The target was the fructose-specific EIIA component of the PTS system from Bacillus subtilis.

Target sequence: MISVIISGHGDFPIALKESSGMIFGEENNLIAVPFFKGEGIQTLQEKYHQALKDIPEEHEVLFLVDIFGGTPYNAAASFIAEDQRMDMAAGVNLPILLEVLSLREHLALKDLLNNLKAMSQQSFQVCSEHLEKVKTANQDTREDEL

Starting nanobody sequence: QVQLVESGGGLVQAGGSLRLSCAASGRSTNFSVMGWYRQAPGKQRELVAAITRDGSTNYGDFVKGRFTISRGNAKNTVYLQMNSLSVEDTAVYYCAAIFFFGREFIPGDPDSWAYWGQGTQVTVSS

Predicted structure:
Amino acid sequence: MISVIISGHGDFPIALKESSGMIFGEENNLIAVPFFKGEGIQTLQEKYHQALKDIPEEHEVLFLVDIFGGTPYNAAASFIAEDQRMDMAAGVNLPILLEVLSLREHLALKDLLNNLKAMSQQSFQVCSEHLEKVKTANQDTREDEL
Amino acid sequence: QVQLVESGGGLVQAGGSLRLSCAASGRSTNFSVMGWYRQAPGKQRELVAAITRDGSTNYGDFVKGRFTISRGNAKNTVYLQMNSLSVEDTAVYYCAAIFFFGREFIPGDPDSWAYWGQGTQVTVSS
């Protein structure tokens, strides 16, 4: 089982957890840890330490953070450096979080992270490109429809 | 279990030189940034120098070219060569490190650094 800690600047992790609840429903083992203005890396490490106390030792732990190399990232890296059952991904958004909640029941942490790498480019979409594909397909006499 | 251990501090006469060393040990020591801070009695800690893995440097304004930071990346060691020392350089010198260099990292902000050594005393006599 994989427990998830969402972290990031301001209310980002709290809001992201709440949004996931609207779509996926309320989940256990999903903890939001915000990083607020005026706090430092050591304050955030203490918040992570407190969150980890509520996680069973047999669980793997995934940190999902907003920005690569930011304070939430560096604070979490300290724990990952000392514990092989933990890992982290940066650049989390709602599609990525929903995928984690779906896949964590079936995959070990390493396999889960490999799936997230594969899907990360798909979480960003440009509407006009999709509308152009529909127009191009309708103007194209391709017979591979159906 | 990551530890930063300073060495090379001691007593030196004004105008003299010292070379500080900091060795990192532990499971992971692949730090993107290492550096030196100092704290004189009754003062706040202040940045002396910082160096990235690729050799980019940042110095405190008071250094004025007297100190040089360098890094032995293969050994996860950082050095501070201090020349033209004055009594105003008397302080405890601390090694510091962080794993990942990013846009939020501010070398002069102590709260940007994840690891700290215990410090080594440098005393400059007149």

None of these binders was made or assayed; their structures and binding effects are all predictions.

The first mutant carried S28T in the binder's CDR1, where serine only grazed the target's helical A81. It was a slightly better predicted binder and became the working design. Threonine rested against A81, probably helped by its extra methyl group.

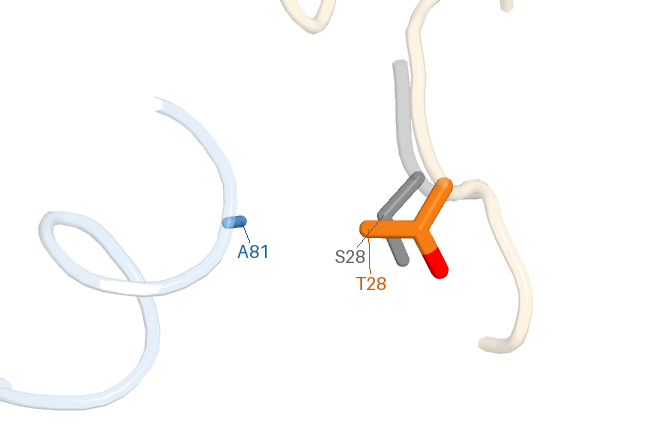
S28T beside target A81, with the old side chain in gray, the new one in orange and the target in blue. Only one of the repeated predictions is pictured each time, with dashes for its possible hydrogen bonds; the text counts only contacts that most of the models share.

T29S/F100H/S112D spanned CDR1 and CDR3. T29 had no steady contact and S112 brushed target I41, while F100 lay against target F68, Y73, N74 and A77, its backbone hydrogen-bonded to N74. The predicted loss was large, and the mutant was discarded. It could not be placed reliably on the target, leaving the cause unresolved.

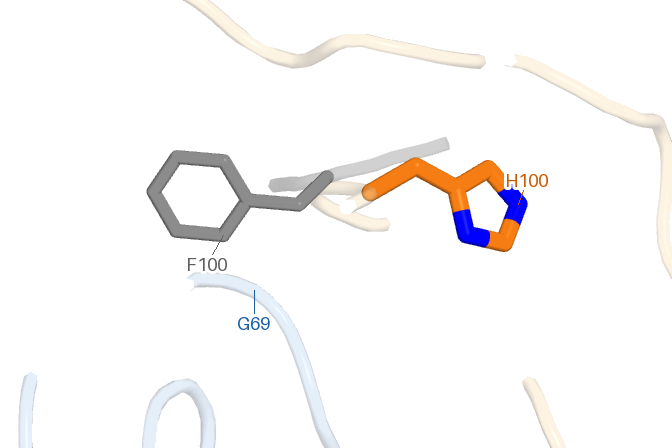
F100H near target G69, with the earlier binder overlaid on the new pose.

F100A/R103P/E104D, all in CDR3, changed F100 together with R103, which had no steady partner, and E104, which hydrogen-bonded to target H9 and T71. A predicted gain made this the working design. A100 retained the F68, Y73 and N74 interactions, P103 met target I67, and D104 kept the hydrogen bonds. Binder G102 also gained a backbone hydrogen bond to target G69. Shorter side chains and a rigid proline may have seated the loop closer, though no single substitution could be credited.

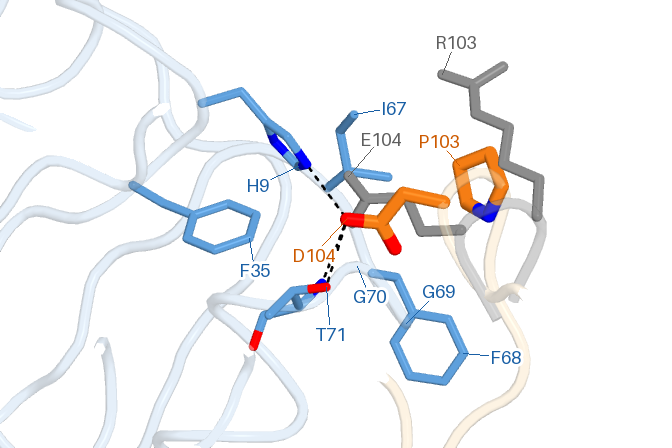
E104D and R103P with target H9, F35 and I67 through T71.

W113Y replaced a CDR3 tryptophan that lightly touched target I41. The mutant was predicted to bind more weakly and was set aside. Tyrosine touched I41 just as lightly, so the contacts did not explain the loss.

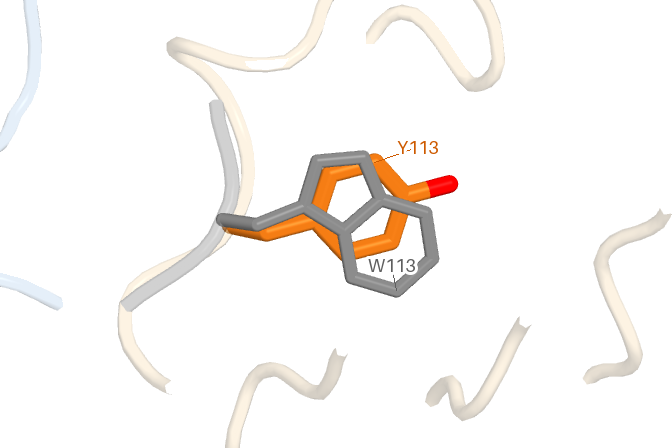
The binder's W113Y substitution.

T28F/F101L altered a CDR1 residue skimming target A81 and a CDR3 residue skimming target G69. Predicted binding was about the same, and the working design stood. F28 leaned on A81, while L101 remained marginal. Neither side chain seemed decisive here.

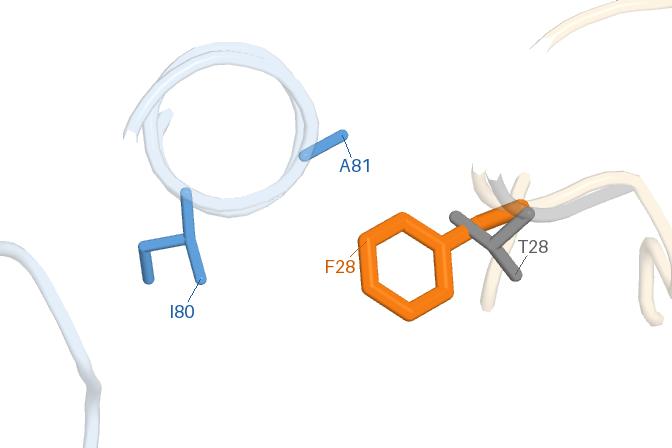
T28F with target I80 and A81.

F101L was then made alone, at the same glancing contact with target G69. It left predicted binding essentially unchanged and was not kept. Leucine still grazed G69, although binder I98 lost contact with target N74. Position 101 was probably too peripheral for its ring to matter.

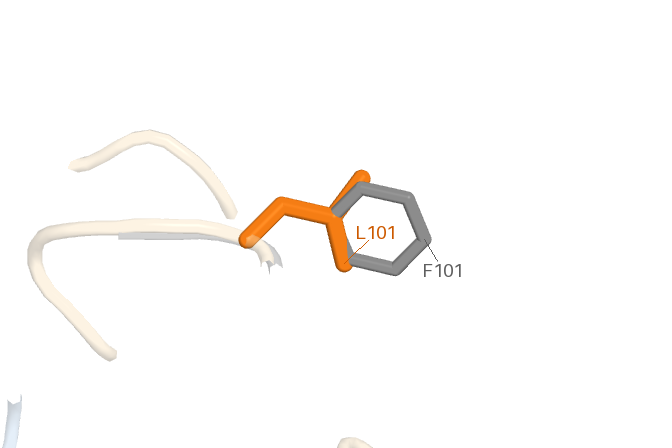
The binder's F101L substitution.

A100H/D104E/S112D changed CDR3 where A100 met target F68, Y73 and N74, D104 bonded to H9 and T71, and S112 brushed I41. This much poorer predicted binder was rejected. H100 and E104 preserved the hydrogen bonds and D112 grazed I41 and T71, but binder F99 lost target A77 and binder P103 lost target I67. Larger side chains may have displaced the loop, or the added charge may have been unfavorable.

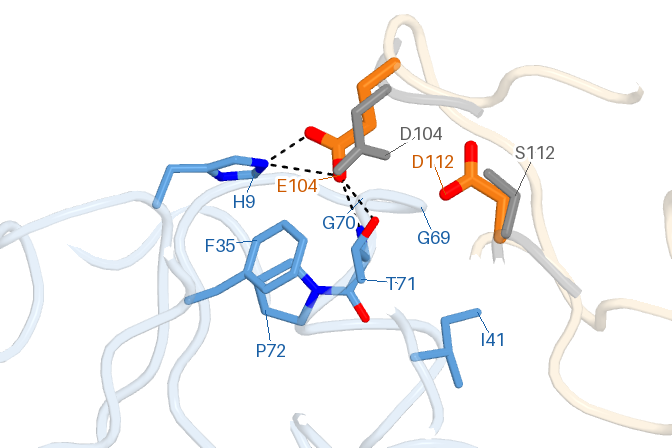
D104E and S112D with target H9, F35, I41 and G69 through P72.

F99Y/W113Y exchanged two CDR3 aromatics. F99 lay on the target helix at A77 and A81, with a backbone hydrogen bond to N74, and W113 grazed target I41. The result was a predicted loss, and the pair was dropped. Both tyrosines kept those contacts, but binder Y115 parted from target S78. W113Y, already unfavorable alone, was the likelier cause.

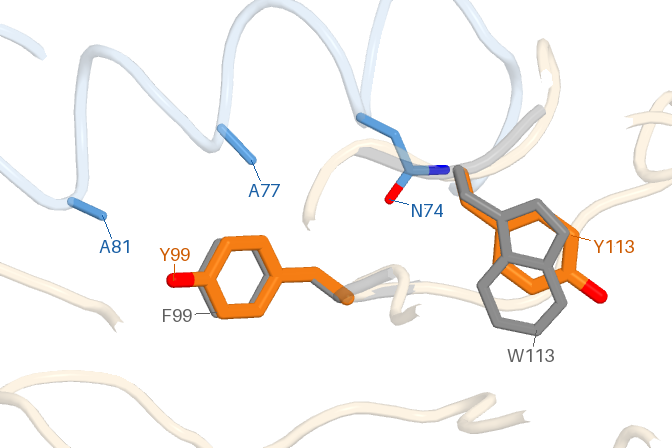
F99Y and W113Y with target N74, A77 and A81.

T28F by itself replaced the CDR1 threonine that now only skimmed target A81. Predicted binding hardly moved, so threonine stayed. F28 settled against A81 and binder D111 gained hydrogen bonds to the target backbone at G40, I41 and Q42. However, binder I98, F99 and Y115 lost target N74, A81 and S78, respectively, perhaps cancelling any benefit.

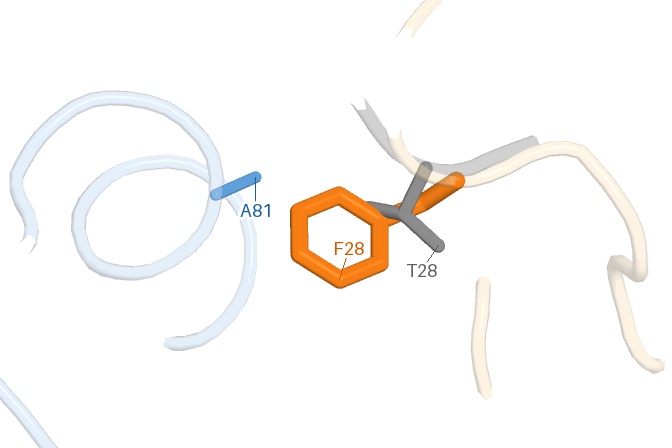
T28F beside target A81.

T29S/S112D changed a CDR1 threonine without a steady contact and the CDR3 serine bordering target I41. The mutant was predicted to bind far more weakly and was discarded. Neither new residue held a contact, and the binder shifted, gaining interactions around target A81 and D83 while its A100 left target F68 and its F99 left A81. S112D was the stronger suspect, since a charge near nonpolar I41 could be costly, but it was not isolated.

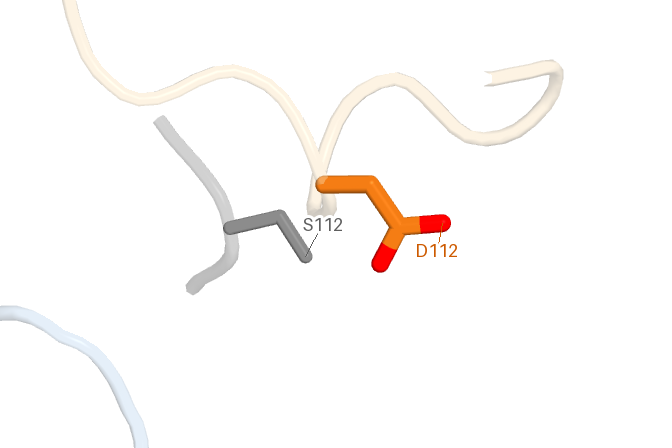
The binder's S112D substitution.

In F99Q/W113F, the CDR3 ring covering target A77 and A81 became a polar amide, and the tryptophan near target I41 became smaller. A large predicted loss ruled the pair out. Q99 merely brushed target N74, F113 still grazed I41, and binder V2 and Y115 lost target E82 and S78. Glutamine probably covered the alanine methyl groups poorly, though W113F may also have contributed.

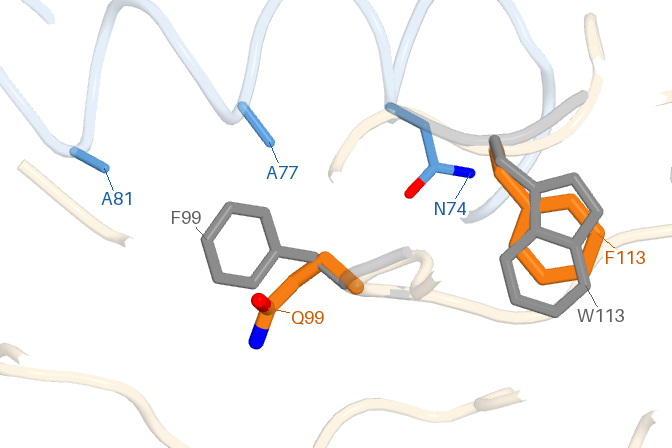
F99Q and W113F with target N74, A77 and A81.

T28F/F99Y changed two residues facing the same target helix: T28 grazed A81, and F99 covered A77 and A81. The mutant was predicted to bind more tightly and became the working design. F28 rested on A81 and Y99 on both alanines, without the backbone bond to target N74. Because T28F alone had been neutral, the gain appeared to need tyrosine, by itself or together with F28. Small alanines plausibly let broad rings lie close to the helix, although the contacts did not explain the hydroxyl's advantage.

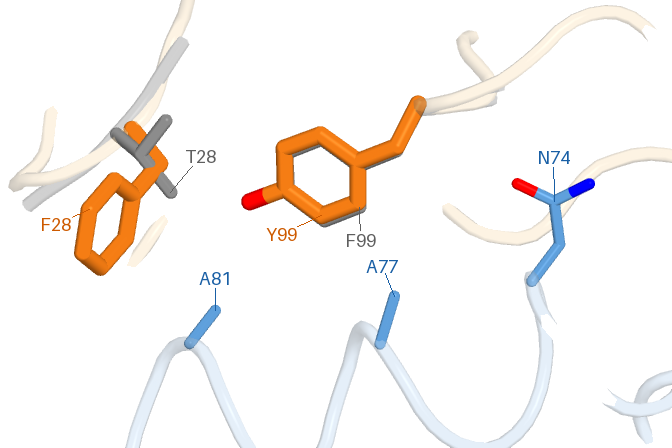
F99Y and T28F with target N74, A77 and A81.

On this new background, F101L/W113Y revisited CDR3's faint contacts with target G69 and I41. It was a comparable predicted binder and was not adopted. Both contacts stayed faint, and binder D104 fitted more closely against target H9. The earlier cost of W113Y apparently depended on the surrounding sequence.

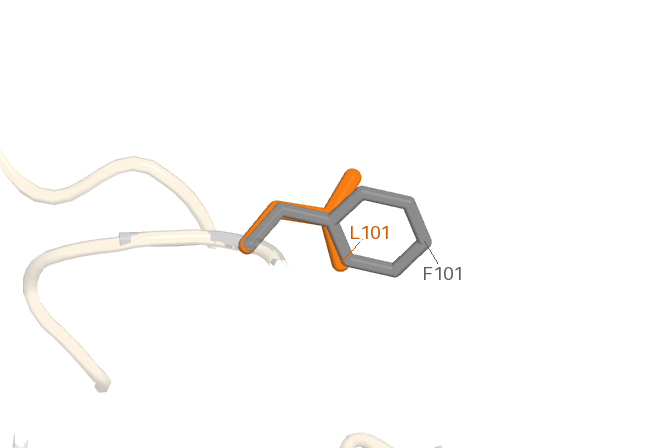
F101L in the F101L/W113Y mutant.

D104S/A114M replaced the CDR3 aspartate bonded to target H9 and T71 and the alanine resting on target I41. The predicted loss was large, and the working design was retained. No dependable bound structure emerged. Serine may have been unable to replace the carboxylate's hydrogen bonds, or methionine may have crowded I41.

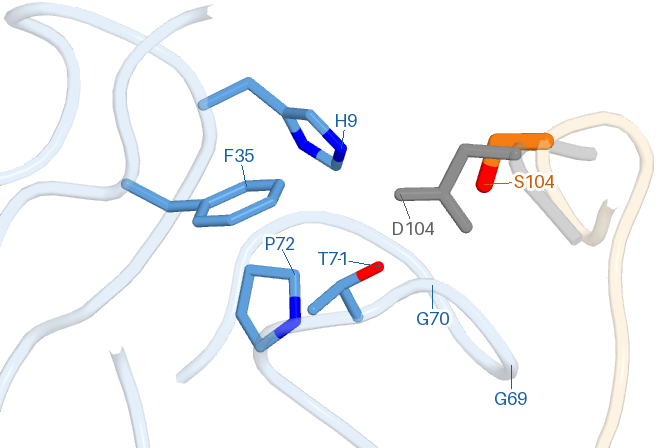
D104S with target H9, F35 and G69 through P72.

Y99I/A100H altered adjacent CDR3 residues, one lying on target A77 and A81, the other on target F68 and Y73. This was a far poorer predicted binder and was dropped. Its position on the target was uncertain, but losing the flat ring and adding a bulky, polar histidine were both plausible causes.

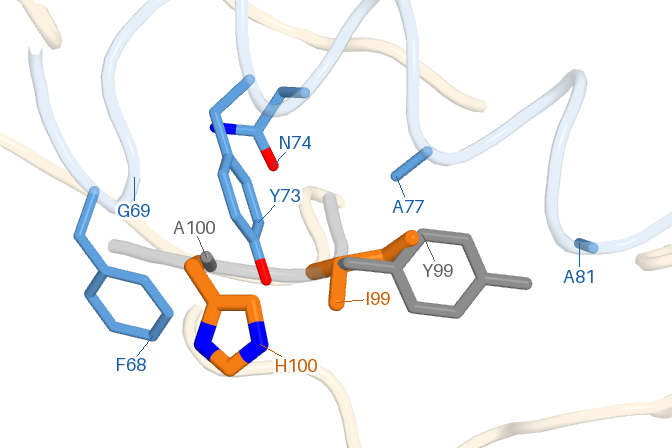
A100H and Y99I with target F68, G69, Y73, N74, A77 and A81.

I98L/G102Y/W113L changed CDR3 where I98 pressed against target N74, G102 skirted F68 and G69, and W113 grazed I41. The mutant was predicted to bind much more weakly and was rejected. No reliable placement was found. Tyrosine might not have fitted where glycine approached the target loop, but the three effects could not be separated.

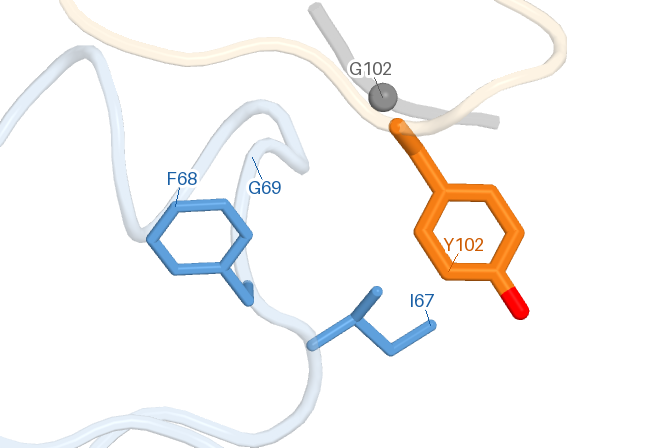
G102Y with target I67, F68 and G69.

W113F alone shrank the CDR3 aromatic at the edge of target I41. It brought a predicted loss, so tryptophan stayed. F113 still grazed I41 and binder D104 fitted closer to target H9, but binder D111 lost its backbone hydrogen bond to I41. Tryptophan may have supported the local loop shape, a role tyrosine filled in only one sequence context.

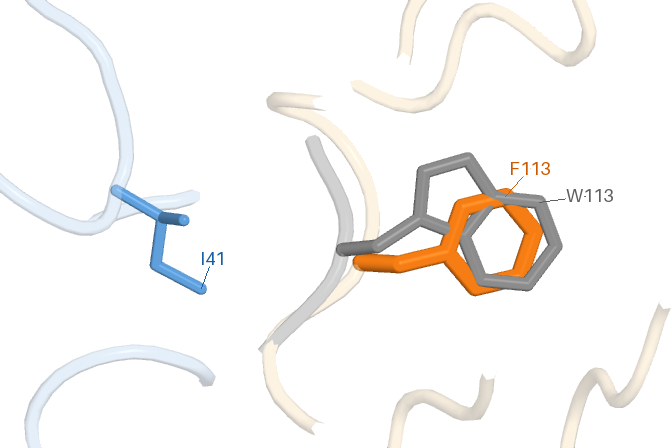
W113F beside target I41.

The best design overall was the T28F/F99Y mutant, which differed from the start by S28F/F99Y/F100A/R103P/E104D. It was a far better predicted binder than the starting nanobody, with an interface modelled at moderate confidence.

Final sequence: QVQLVESGGGLVQAGGSLRLSCAASGRFTNFSVMGWYRQAPGKQRELVAAITRDGSTNYGDFVKGRFTISRGNAKNTVYLQMNSLSVEDTAVYYCAAIYAFGPDFIPGDPDSWAYWGQGTQVTVSS

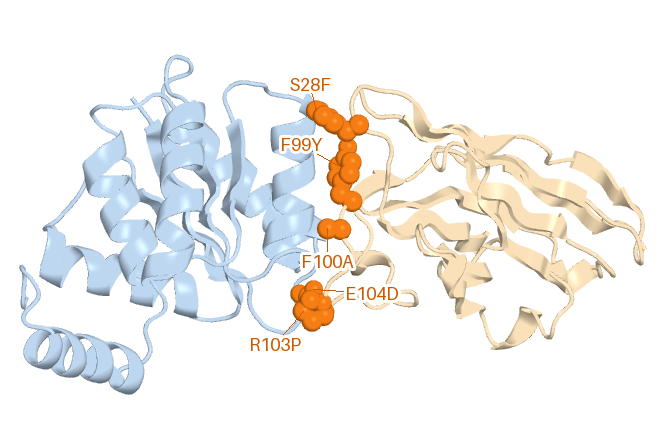
The final complex, with the target in pale blue, the binder in pale orange and side chains that differ from the start as orange spheres.

For this target, the predictions favored an interface carried mainly by CDR3. They favored an aromatic residue at binder position 99 over target A77 and A81, best as tyrosine accompanied by F28 in CDR1. Around the target's I67 to G70 loop, they favored a compact combination: alanine at 100 against F68 and Y73, proline at 103 against I67, and aspartate at 104 hydrogen-bonding to H9 and T71. Binder I98 on target N74, and binder D111 and A114 at target I41, supported these contacts. Tryptophan was the safest choice at 113 despite touching little, whereas position 101 accepted either phenylalanine or leucine.

The predictions argued against phenylalanine at 113. They also disfavored mutants with a nonaromatic residue at 99, histidine at 100, tyrosine at 102, serine at 104, aspartate at 112 or methionine at 114, although each of these appeared only alongside other substitutions, so their individual costs remained uncertain.